A minibinder against the edge strand and last helix of a DUF4364 protein

A phenylalanine ends the chain of the target, a bacterial DUF4364 domain-containing protein, and sits at one end of a hydrophobic surface between its last helix and an exposed strand edge. A 64-residue minibinder was mutated against this site. All structures and binding changes came from computer predictions, with nothing measured at the bench.

Target: MLQDPLTLYKLIVLYMLNRVNFPMTNAQVSDFILEKGYTNYLTLQQVINELAEAKMIVLETIRNRTHLAITPEGQETLRFFQNRINYAIKEEIDSYFRENEYVLRNEVSVLADYYYRAGTGEYEAHLVAKERGICLVDVRLSVPTEEIAESICENWQHKNQEIYKYLTEQLF

Starting binder: MRRFRFSLRIRYDSASGSVEVRLTFSSDGGHPRTITLHERLDDDSTSFLDILKAVLERARERLQ

Predicted complex (target, then binder):
């Protein structure tokens, strides 16, 4: 890590993941890093893979989205070496999260996707609502058409809290 | 604040109006409960929320 030509980019990724208290997606991390021009996409994917191999982050793929979370090993490495990240980069990261943390958290806390299930010939909508990384609601709903699945996924963004409240009231 | 967790697996057949639901739910530190419901809904049930409300009313009746 220390003498590695990718060290700065590894520290930047660790800094981002440590700055928030939820797993970020590969797309969320990539969008910021590419927008700022710190490195290119292929180099960034190499950085992420090497961090995972070194157990400084964990990767989890949920509904075709790879989520990244820092480990205690990654936090310790960041603690020792974060002074190698110049202040301007730290401030850009901090400013980004100050402005966008709510939106980013919502993107990974309220999830809706649908998939075709060849075994049944139907679509399955998968709807998830989380709070602080804990899954509160997980719904898998089989429907006959893509149009219905799509509509349900769109409505989930607006209805998830009402549904959670309703479930709680009816079952507890 | 007590947290409640819900896992639902719902198969809905709009042609017949039938629905099968497997519902698992728990509170923090509590033992999870699982129920399976087979229900028939009115033809006019067209939204997920309507389906969910109908199913959960039946689930409440079974838990009492």

Below, residues numbered above 100 are the target's, and the rest are the binder's. At the start, the binder's first strand paired with the target's edge from Leu136 to Ser142, its second strand covered Leu171 and Phe172, and its helix lay against Ile163, Tyr166 and Gln170. This design was the first running best, the one each new design was built from and compared with.

The first design had phenylalanine in place of Arg9, lysine in place of Arg11 and lysine in place of Leu23, and was predicted to be severely damaging. No reliable complex emerged. Arg9 had lain against Arg140, Arg11 had grazed Ser142, and Leu23 had covered Leu171. A charge on that hydrophobic patch may have cost the most.

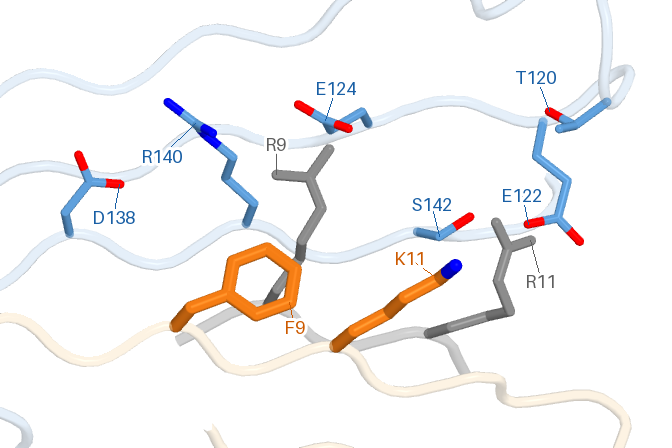
Arg9 to phenylalanine and Arg11 to lysine near Asp138, Arg140 and Ser142, with old side chains gray, new ones orange and target residues blue. The close-ups each come from a single predicted structure, whose polar contacts are dashed; only those that persist from model to model count as bonds in the text.

Glycine in place of Phe4, tyrosine in place of Arg5, methionine in place of Ile10 and alanine in place of Ser26 were together predicted to be damaging. Met10 kept its contacts, Ala26 stayed peripheral, and Tyr5 reached Cys135, Leu136 and Asp138. Gly4 still made the backbone hydrogen bond to Tyr164 but left Thr168 and Phe172 without the ring, a plausible source of the loss.

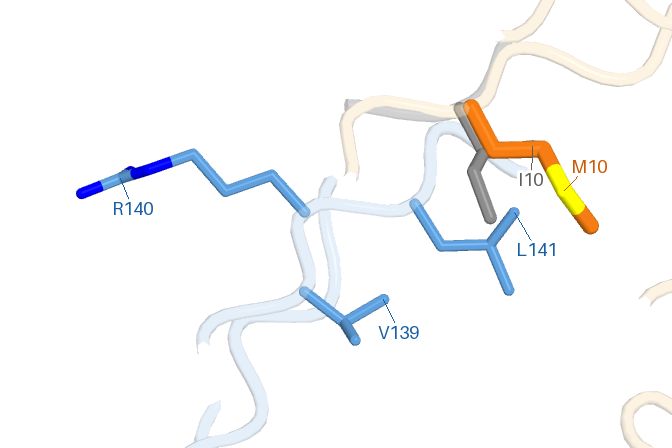
Ile10 to methionine beside Val139, Arg140 and Leu141.

Next came isoleucine in place of Leu8 with lysine in place of Arg60, a pair predicted to be tolerated, with no real gain. Ile8 kept the strand pairing with Asp138 and Arg140 and the fit against Val139 and Leu167, while Lys60 still hydrogen-bonded to Gln170. The running best stood.

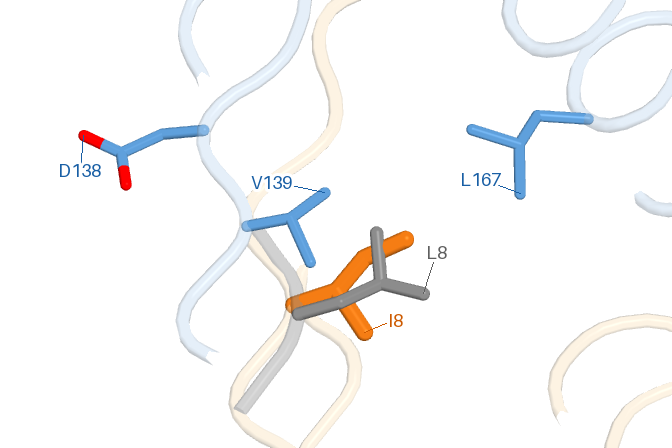
Leu8 to isoleucine beside Asp138, Val139 and Leu167.

With tyrosine in place of Phe4, asparagine in place of Ser7 and isoleucine in place of Leu8, the prediction was neutral. Tyr4 preserved the aromatic contact with Thr168 and Phe172 and also leaned on Tyr164. Asn7, like the serine, only brushed Asp138, and Arg9 came away from Arg140. Nothing was kept.

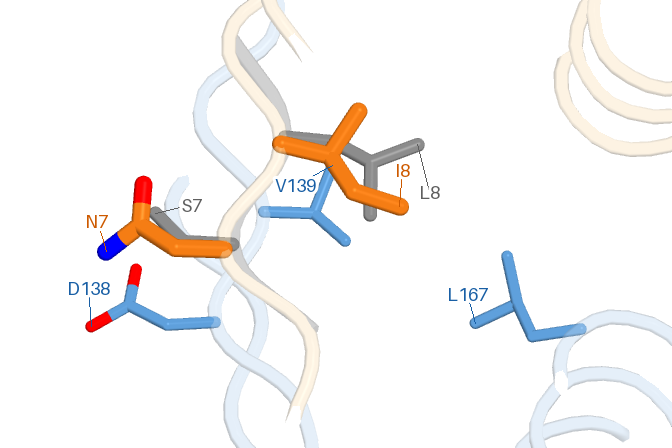
Leu8 to isoleucine and Ser7 to asparagine, with Asp138, Val139 and Leu167.

Methionine in place of Phe4, leucine in place of Phe6, leucine in place of Ile10 and phenylalanine in place of Lys53 made a design predicted to be very damaging, with no dependable placement on the target. Ile10 had touched Leu141, and Lys53 had touched Tyr166. Phe6 had nestled among Tyr164, Leu167, Thr168, Leu171 and Phe172, and losing it along with the Phe4 ring probably left that hollow underfilled.

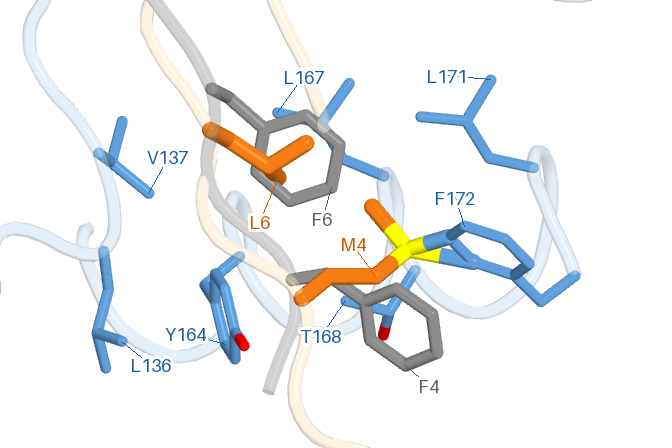
Phe6 to leucine and Phe4 to methionine, with Tyr164, Leu167, Thr168, Leu171 and Phe172.

Tyrosine in place of Phe4 and isoleucine in place of Leu8, now with Ser7 left alone, were predicted to be tolerated, and the running best was unchanged. Both kept the original contacts. The matching outcome with and without Asn7 suggested that this substitution had mattered little.

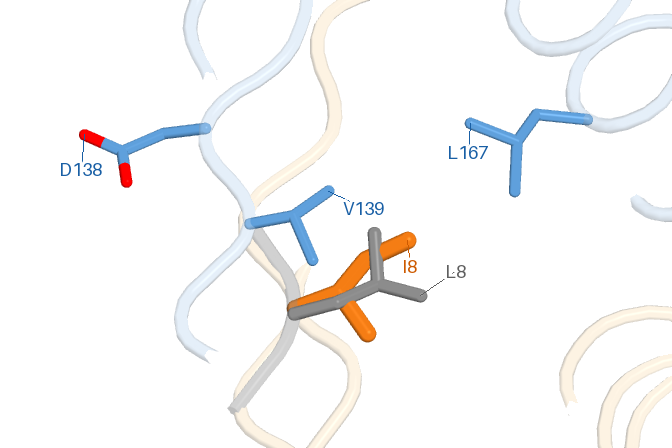
Leu8 to isoleucine, with Asp138, Val139 and Leu167.

Another design carried tryptophan in place of both Arg3 and Phe4, aspartate in place of Phe25 and tyrosine in place of Leu52. It too was predicted to be tolerated, and was not adopted. Trp3 met Leu136 instead of Ile134, and Trp4 covered Thr168 and Phe172. Asp25 lost Leu171, while Tyr52 left Ile163 for Leu141 and a hydrogen bond to the Ser142 backbone. Gains and losses may have cancelled.

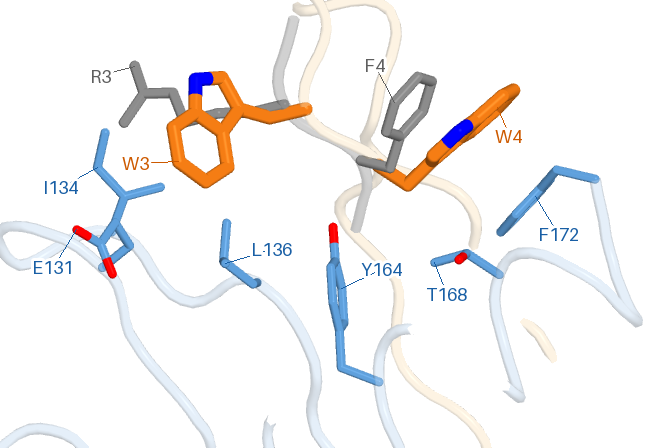
Phe4 and Arg3 to tryptophan, with Ile134, Leu136, Tyr164, Thr168 and Phe172.

For tryptophan in place of Phe4, glutamate in place of Ile10, methionine in place of Phe25 and tyrosine in place of Phe48, the predicted effect was heavily damaging. The binder found no convincing position. Since Trp4 had been accommodated before, suspicion fell elsewhere: a carboxylate facing Leu141, a hydroxyl in the greasy pocket around Leu127, Ile152 and Trp156, or the missing ring over Leu171 and Phe172.

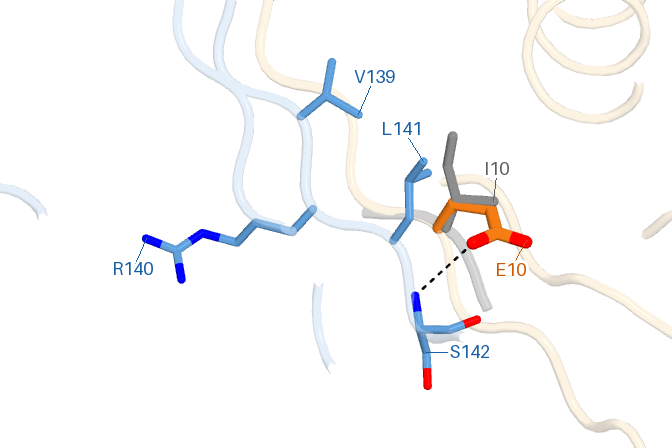
Ile10 to glutamate beside Val139, Arg140, Leu141 and Ser142.

Histidine in place of Arg3, phenylalanine in place of Arg5 and tyrosine in place of Leu8 were predicted to be damaging. The strand slipped along its partner. Tyr8 paired with Leu136 and Asp138, as Phe6 had, and hydrogen-bonded to Thr168, while His3, Phe4 and Phe5 lost their earlier contacts. The tyrosine was perhaps too large for the leucine's slot and took the aromatic hollow instead.

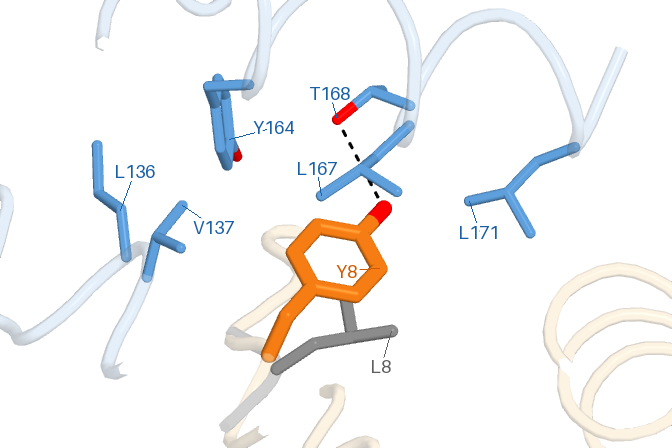
Leu8 to tyrosine, with the old binder superposed, among Leu136, Val137, Tyr164, Leu167 and Thr168.

Isoleucine in place of Leu8, phenylalanine in place of Tyr12 and threonine in place of Leu56 were predicted to be advantageous, and all three entered the running best. Where the tyrosine had only skimmed Ser142, Phe12 made a backbone hydrogen bond to it. Thr56 kept Tyr166, Leu167 and Leu171 and added Gln170. Ile8 had featured in neutral designs, so the gain more likely came from the other two.

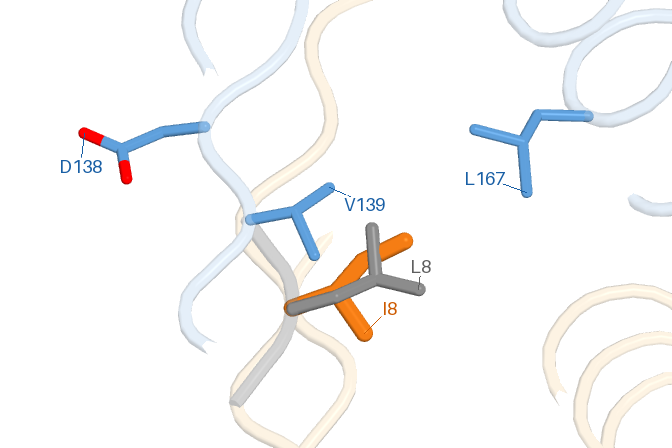
Leu8 to isoleucine near Asp138, Val139 and Leu167.

On that background came tyrosine in place of Arg5, histidine in place of Arg9, leucine in place of Phe48 and lysine in place of Arg60. The set was predicted to be advantageous and was carried forward. Tyr5 moved from Ile134 to Leu136, His9 met Arg140 without a like charge, and Lys60 held Gln170. Leu48 kept Leu127 and Ile152 but traded Val139 and Leu141 for Trp156 and Ile163, possibly seating the helix better. No single mutation could be credited.

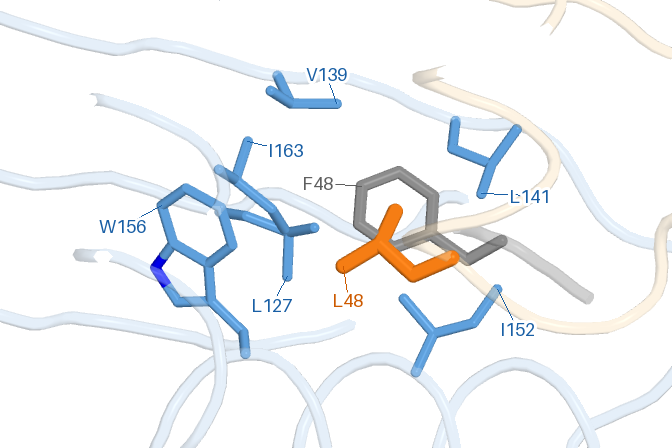
Phe48 to leucine among Leu127, Val139, Leu141, Ile152, Trp156 and Ile163.

A design with lysine in place of Arg3, tyrosine in place of Phe4, glutamine in place of Phe25 and leucine in place of Lys53 was predicted to be damaging. Leu53 stayed on Tyr166, but the other three made no lasting contact, and the binder shifted so that Phe6 lost its pairing with Leu136 and Asp138. Tyr4 had been tolerated earlier, so giving up Phe25's cover of Leu171 and Phe172 may have contributed, though Asp25 had been accepted in different company.

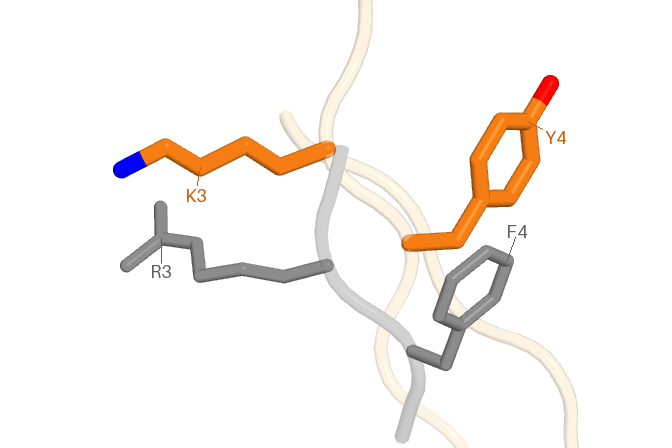
Phe4 to tyrosine and Arg3 to lysine, with the old binder superposed and no target residue near enough to draw.

Alanine in place of Leu23 with tyrosine in place of Phe25 was predicted to be strongly damaging. Both new residues touched Phe172, but neither retained Leu171. Ile8 also lost Val139, and Phe12 its bond to Ser142. Shrinking the leucine and adding a hydroxyl beside it seemed to unsettle the whole sheet.

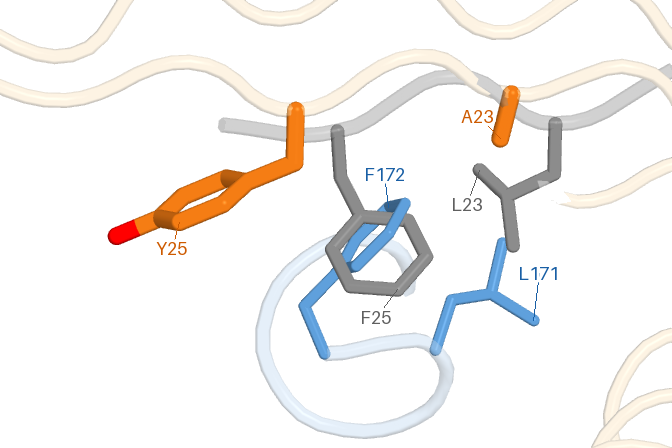
Phe25 to tyrosine and Leu23 to alanine, with the old binder superposed, beside Leu171 and Phe172.

The next combination, methionine in place of Ile8, tryptophan in place of Phe25 and threonine in place of Ser26, was predicted to be damaging. Each mutated position kept its partners, so those contacts did not explain the drop. Elsewhere Leu23 left Leu171 and Phe12 lost Ser142, perhaps because bulkier side chains lifted the sheet.

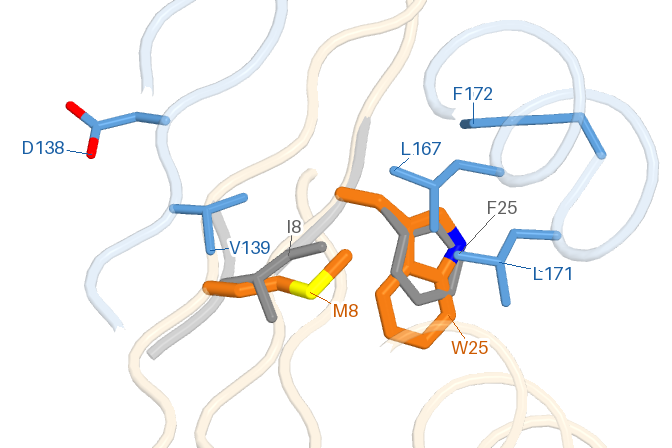
Ile8 to methionine and Phe25 to tryptophan, with Val139, Leu167, Leu171 and Phe172.

Arginine in place of His9, a reversion, and aspartate in place of Glu57 were predicted to be advantageous, giving a new running best. Arg9 rested on Arg140 much as the histidine had. The shorter Asp57 hydrogen-bonded to Tyr166, which the glutamate had hardly reached. Lys53 gained a salt bridge to Glu162, and Leu49 contacted Glu162 and Ile163, suggesting that the benefit lay along the helix.

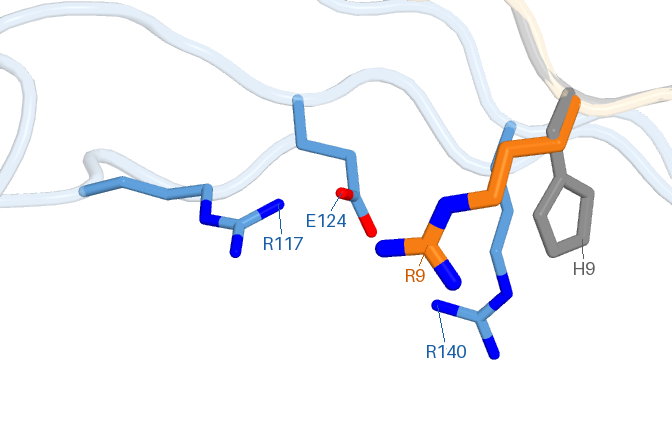
His9 to arginine near Arg117, Glu124 and Arg140.

Valine in place of Phe6, tyrosine in place of Ile10, tryptophan in place of Ser26 and valine in place of Asp57 were predicted to be severely damaging, and no credible complex formed. Valine could hardly fill Phe6's hollow or replace the aspartate's bond to Tyr166. Tyr10 may have crowded Leu141, and Trp26 put bulk where serine had just grazed Phe172.

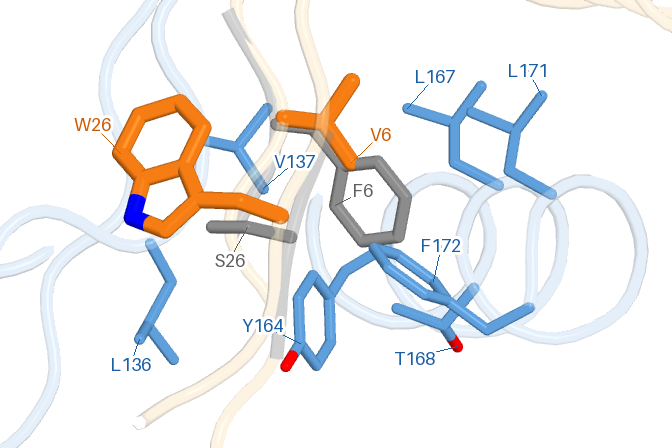
Phe6 to valine and Ser26 to tryptophan, with Val137, Tyr164, Leu167, Leu171 and Phe172.

The best design overall carried Tyr5, Ile8, Phe12, Leu48, Thr56, Asp57 and Lys60. It was predicted to bind far better than the start, with a confidently modelled interface.

Final binder: MRRFYFSIRIRFDSASGSVEVRLTFSSDGGHPRTITLHERLDDDSTSLLDILKAVTDRAKERLQ

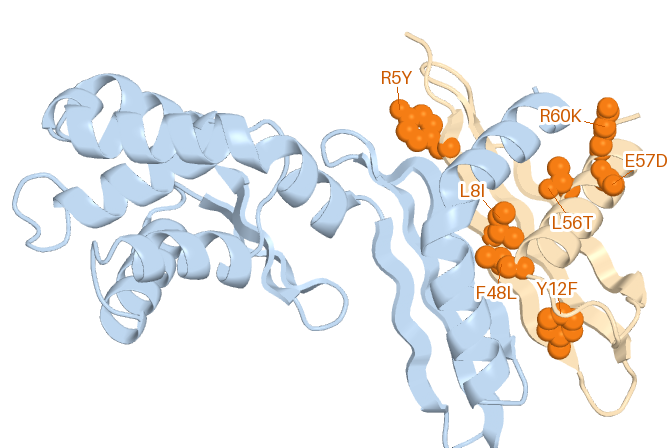
The final complex, with the target pale blue, the binder pale orange and side chains that differ from the start as orange spheres.

The predictions favored a binder strand paired in register with Leu136 to Ser142. It called for an aromatic ring at position 4 over Thr168 and Phe172, phenylalanine at 6 in the neighboring hollow, leucine or isoleucine at 8, isoleucine at 10 against Leu141, and a backbone bond from Phe12 to Ser142. Leu23 and Phe25 suited the Leu171 and Phe172 end. On the helix, the predictions favored leucine at 48 in the Trp156 pocket, threonine at 56, and polar partners along the rim: Lys53 for Glu162, Asp57 for Tyr166, and lysine or arginine at 60 for Gln170. They disfavored designs with a smaller residue at 6, a bulky one at 8, a replacement for Ile10, or a charged or tiny residue at 23, although each of these was tried only alongside other mutations.